# Nanobody substitutions against the macrophage colony-stimulating factor 1 receptor

A tryptophan stood out on the strands forming this site, which lay on an Ig-like C2-type domain of the human macrophage colony-stimulating factor 1 receptor. The binder was a 124-residue nanobody.

Target sequence: AYLNLSSEQNLIQEVTVGEGLNLKVMVEAYPGLQGFNWTYLGPFSDHQPEPKLANATTKDTYRHTFTLSLPRLKPSEAGRYSFLARNPGGWRALTFELTLR

Starting binder: DVQLVESGGGLVHPGGSLRLSCAASGRTSSLLFMGWFRQAPGKDREFVAAIIVSAGNAYYADSVQGRFTISRDNDKNSVYLQMNSLKPEDTAVYYCAATRRRYVEFRAGDFDYWGRGTQVTVSS

Predicted complex (target, then binder):
């Protein structure tokens, strides 16, 4: 079993209120994923991302791109986000941090 | 930098319960994950459970899911592992671990800070 998460983006990013951005995690998994989620870790809000802001694009059975969209960034949406996924190989996590300009 | 101190280990019969504690001190504010690993004689350290320090979300190895619960007390910089329905296979030294790393596979190599361990023995 294997599970690999990666991103082409810098994990720490300076971001501007009012602009859009997407957080993208590329996943390779065999066997396929048993579960995945985005988690907001704070500190500026207690709310989690709405499900409609997250999507997945499948390249094939074993490769996916997961995207969290922040189309008009609010100050409360800055901070840290983790993408977590699991398969029979275990859990993996990749954490982004968004800092306001 | 970060020091971790475990407590709560001991001897228990199969089916019993134990609660482990881990107190963290030092520069703890940037830790992302804290958790527990265990090592049985002759085996490698294996992942047991982890928690996102700031958010409290918990993650478990399959072998302990449903029997163990990890929790946190941020006021005391501590995490706990409630271990129920203990089996002889749970016998091991349990280590508290913590990391600031942003990519984590929940393997021992991803954790930079470690306690000295506490022995848990489940004997029948």

Every structure and outcome here was computed, and none was confirmed by experiment. Numbering is sequential along each chain and follows no antibody scheme.

In the starting model, the binder's CDR3 ran along the target strand from that tryptophan, W91, to E97, while CDR1 and CDR2 covered the neighbouring strands. This design served as the first lead.

## 1. Y59->L and V104->Y

Y59 in CDR2 rested on target L84 and W91, and V104 in CDR3 hydrogen-bonded backbone to backbone with target A93. Introducing both substitutions sharply decreased predicted affinity. No reliable pose emerged, perhaps through the lost ring at 59 or the added bulk at 104.

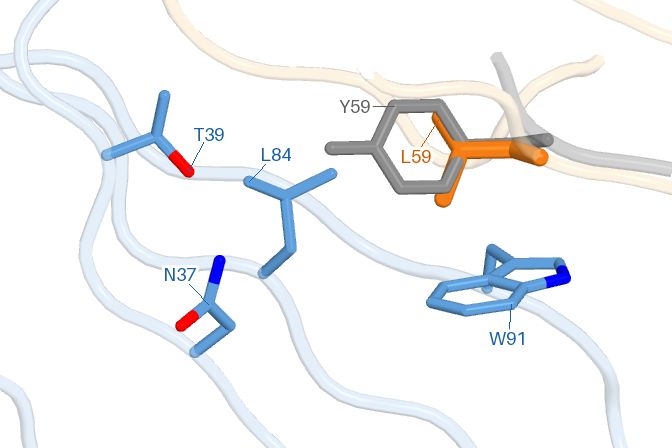
Y59->L near target N37, T39, L84 and W91, with the old side chain gray, the new one orange and the target blue. These views use one predicted model apiece and draw its polar contacts as dashes; some don't hold up in repeat predictions, and the text doesn't count them.

## 2. F33->L and S54->N

F33 in CDR1 lay against target A93, and S54 in CDR2 hydrogen-bonded to the backbone of target L41. Relative to the current lead, the variant was predicted to bind far worse. It could not be placed with confidence, and either substitution might have been responsible.

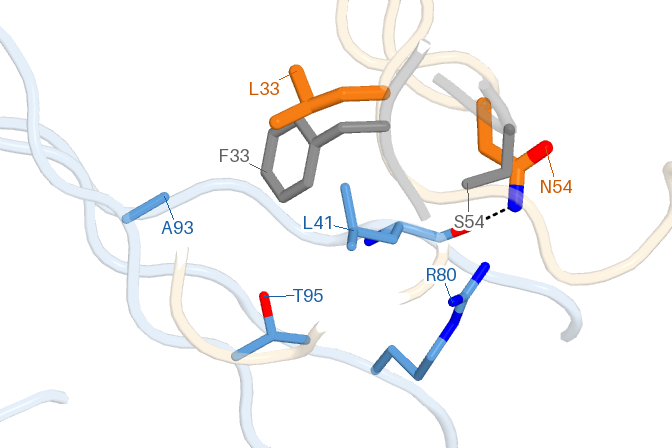
S54->N and F33->L near target L41, R80, A93 and T95.

## 3. F106->Y

F106 in CDR3 sat against target W91, R92 and A93. The computed call for tyrosine was a steep fall in binding, with no dependable pose. Only a hydroxyl had been added, suggesting a snug, nonpolar seat for the ring.

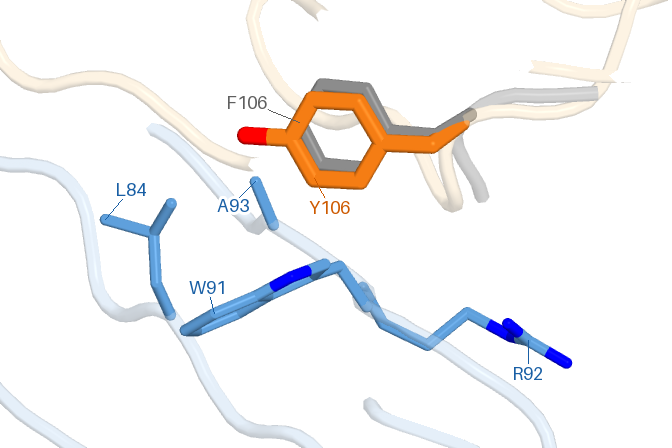
F106->Y laid onto the earlier design's pose, near target L84, W91, R92 and A93.

## 4. V104->A and R107->V

V104 made its backbone bond to target A93, while R107 in CDR3 stood near the like charge of target R92. The change helped predicted binding, and the variant became the current lead.

A104 kept the bond, and V107 had no lasting target contact. Binder Y59 gained a hydrogen bond to target N37, and F106 a backbone bond to target W91. Packing was lost between binder R102 and target T95, and between F106 and target A93. Relieved repulsion or a smaller residue at 104 may have let the loop settle.

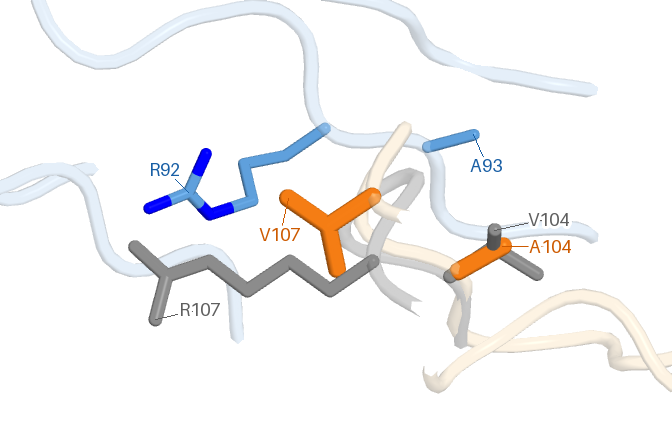
V104->A and R107->V near target R92 and A93.

## 5. E105->R

E105 in CDR3 lay along target R92 and formed a salt bridge with it. Taken on its own, arginine appeared to favor modelled binding, and it was carried into the current lead. R105 still packed against target R92, but the bridge was gone. The contacts did not explain this gain.

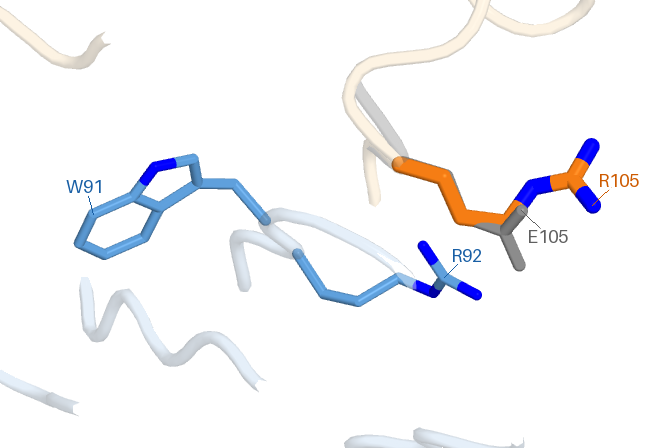
E105->R near target W91 and R92.

## 6. F106->V

F106 now packed against target L84 and W91 and shared a backbone bond with the latter. Introducing valine greatly decreased predicted affinity and left no trustworthy pose. Valine was probably too small for a space that phenylalanine seemed to fit closely.

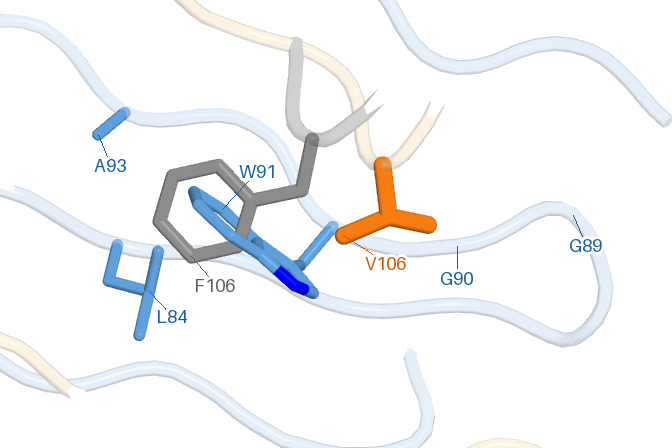
F106->V near target L84, G89, G90, W91 and A93.

## 7. Y103->F and F106->Y

Y103 in CDR3 hydrogen-bonded to target N4 and touched target L5 and L94, while F106 lay on target L84 and W91. Against the current lead, the pair was expected to bind far worse, and its placement was uncertain. F106->Y had already been damaging alone, so little could be learned about F103.

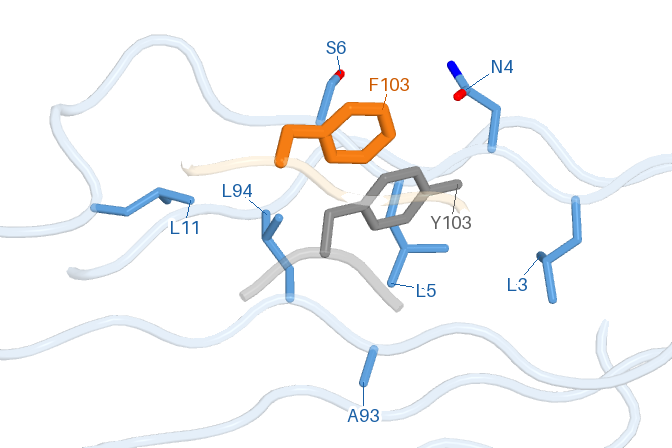
Y103->F near target L3, N4, L5, S6, L11, A93 and L94.

## 8. Y103->L and R105->W

Y103 contacted target N4, L5 and L94, and R105 leaned on target R92. Predicted binding was far down, without a credible pose. Both positions had become more hydrophobic, but their effects could not be separated.

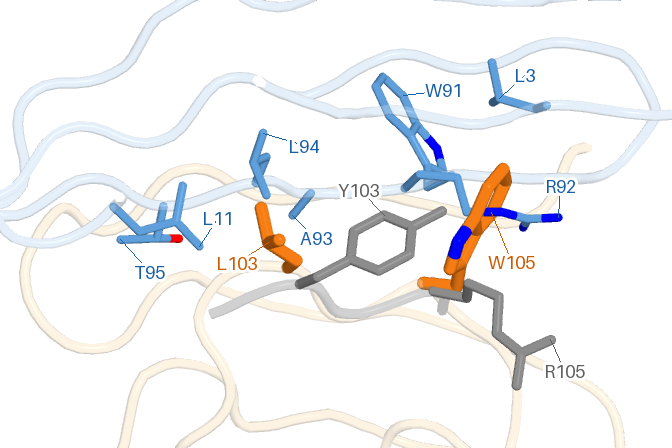
Y103->L and R105->W laid onto the earlier design's pose, near target L3, L11 and W91 through T95.

## 9. F33->G and A55->I

F33 covered target L84 and A93, whereas A55 in CDR2 only grazed target T39, Y40 and L41. The change badly hurt computed binding, and no convincing complex formed. Glycine may have left a cavity, or isoleucine may have crowded the edge of the site.

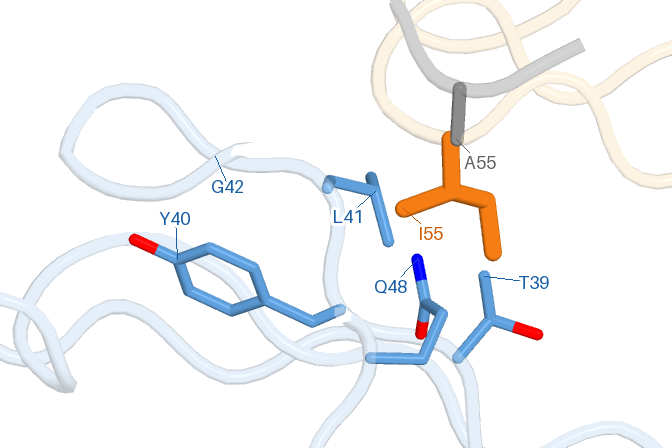
A55->I laid onto the earlier design's pose, near target T39, Y40, L41, G42 and Q48.

## 10. Y103->I

Y103 offered a hydrogen bond to target N4 and packing to target L5 and L94. On its own, isoleucine appeared to disfavor predicted binding strongly, and the pose was unresolved. A purely nonpolar side chain, branched beside the backbone, may have suited this spot poorly.

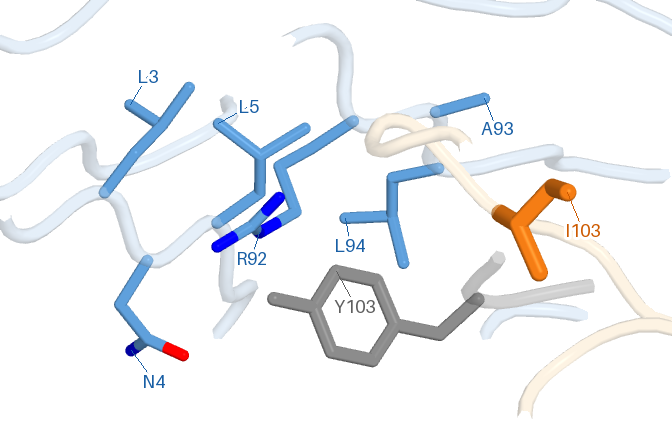
Y103->I laid onto the earlier design's pose, near target L3, N4, L5, R92, A93 and L94.

## 11. A55->N and R105->Y

A55 brushed target T39 through L41, and R105 rested on target R92. Introducing the pair greatly lowered expected affinity, with no secure pose. As before, a larger residue at 55 or an aromatic one at 105 accompanied a loss, but neither was tested alone.

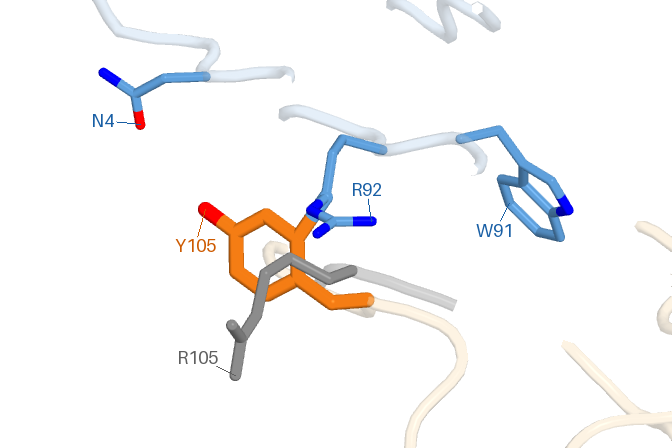
R105->Y near target N4, W91 and R92.

## 12. R102->T and A104->T

R102 in CDR3 packed against target L11 and I12, bonded backbone to backbone with target T95, and formed a salt bridge with target E97. A104 held the backbone of target A93. Relative to the current lead, the variant was predicted to bind worse.

Both backbone bonds survived, but the side-chain contacts at 102 disappeared. Binder Y103 gained a bond to the target L5 backbone and packing on target A93. The bond from binder Y59 to target N37 was lost, as was the contact of F106 with target L84. This partly reversed variant 4, so branching at 104 may have shifted the loop.

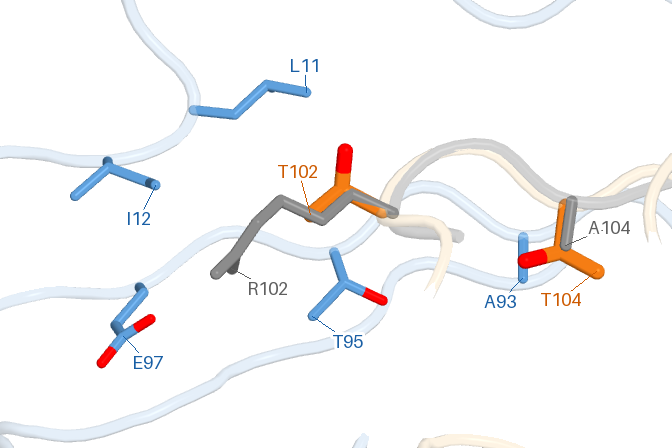
R102->T and A104->T near target L11, I12, A93, T95 and E97.

## 13. R102->N

R102 spanned target L11, I12, T95 and E97. The computed call for asparagine was essentially flat, and the current lead stayed. N102 kept the backbone bond to target T95 and packed against that residue, while binder Y103 bonded to the target L5 backbone. The salt bridge seemed dispensable, or these contacts made up for it.

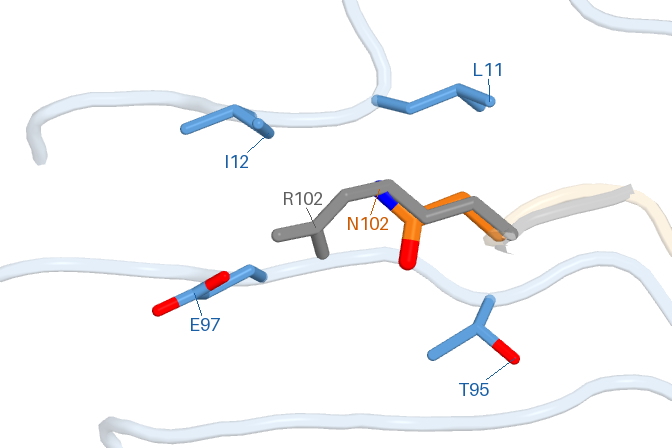
R102->N near target L11, I12, T95 and E97.

## 14. F33->L

F33 lay across target L84 and A93. The leucine change severely hurt predicted binding and gave no reliable placement. Leucine was also hydrophobic, so the ring's size or flatness probably mattered. This substitution could have accounted for variant 2 by itself.

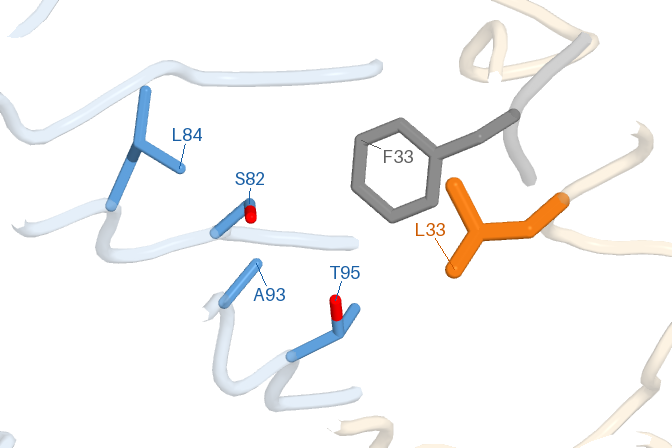
F33->L near target S82, L84, A93 and T95.

## 15. S54->M

S54 hydrogen-bonded to the backbone of target L41. Taken alone, methionine appeared to disfavor computed binding. M54 merely skimmed target L41 and R80, which probably did not repay the loss of serine's hydroxyl bond.

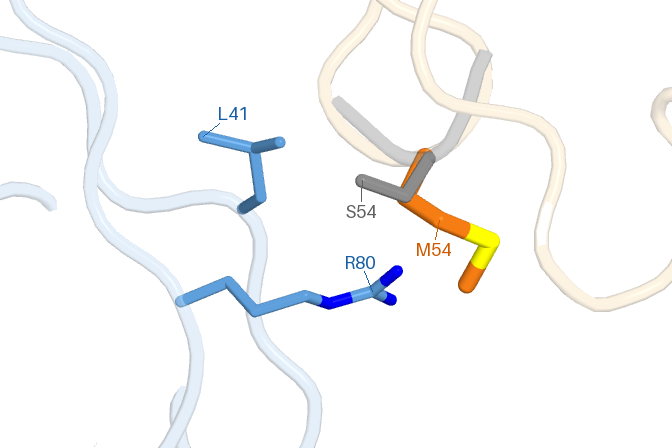
S54->M near target L41 and R80.

## 16. R102->N and F106->Y

R102 reached target L11, I12, T95 and E97, and F106 sat on target L84 and W91. Introducing both substitutions sharply reduced predicted affinity and left the pose in doubt. N102 had been neutral alone, so tyrosine at 106 was the likely cause.

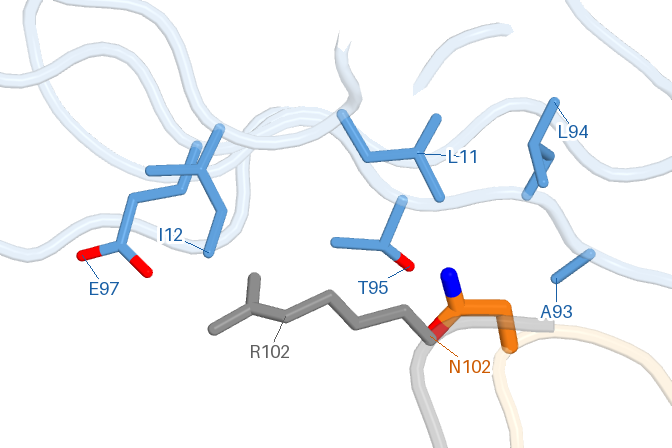
R102->N near target L11, I12, A93, L94, T95 and E97.

## 17. R102->F and Y103->E

R102 touched target L11 and I12 and bonded to target T95 and E97, while Y103 contacted target N4, L5 and L94. Relative to the current lead, the pair was predicted to bind better, and both were kept.

F102 retained the backbone bond and packed against target L11, I12, R80, T95 and E97. E103 lay against target L11 and L94. Broad coverage by the ring may have outweighed the lost polar contacts, although neither substitution was tested separately.

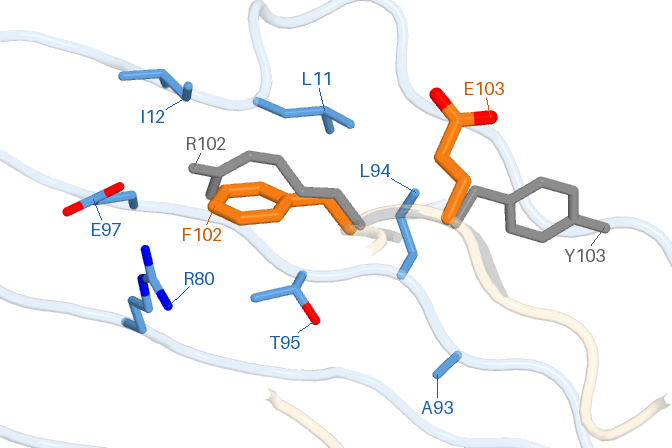
R102->F and Y103->E near target L11, I12, R80, A93, L94, T95 and E97.

## The final design

Variant 17 was the best overall, carrying R102->F, Y103->E, V104->A, E105->R and R107->V, all in CDR3. Its modelled interface was confident, and its predicted binding was far better than at the start.

Final binder: DVQLVESGGGLVHPGGSLRLSCAASGRTSSLLFMGWFRQAPGKDREFVAAIIVSAGNAYYADSVQGRFTISRDNDKNSVYLQMNSLKPEDTAVYYCAATRRFEARFVAGDFDYWGRGTQVTVSS

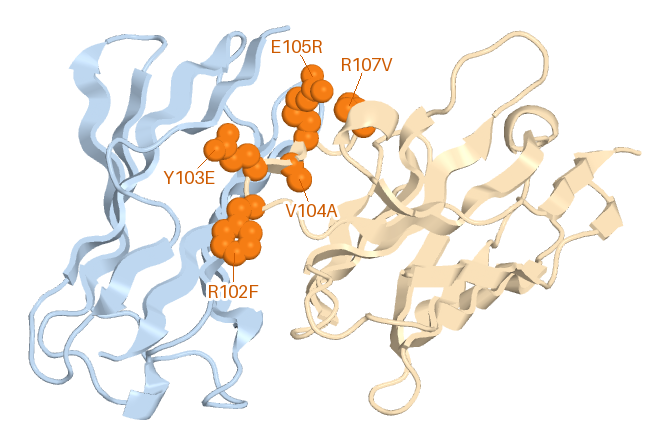
The final complex, with the target pale blue, the binder pale orange and side chains differing from the start as orange spheres.

## What the target favored

The predictions favored a CDR3 whose backbone, at 102, 104 and 106, paired with target T95, A93 and W91. They were especially strict about binder F33 and F106, beside target L84. Both needed phenylalanine among the residues tried, with leucine at 33 and valine or tyrosine at 106 to be avoided.

Binder S54 supplied a useful small hydrogen-bond donor for target L41. Y59 also lay in the interface, against target N37, L84 and W91, but was never changed alone. L32, I52, Y60 and D62 made further contacts and went untested.

Elsewhere, the predictions favored arginine over glutamate at binder 105 and disfavored isoleucine at 103. On paired evidence only, they favored phenylalanine at 102 with glutamate at 103, and alanine at 104 with an uncharged 107. They likewise cautioned against larger residues at 55 or 104 and aromatics at 105. Close shape fit and backbone pairing appeared to matter more than the CDR3 salt bridges.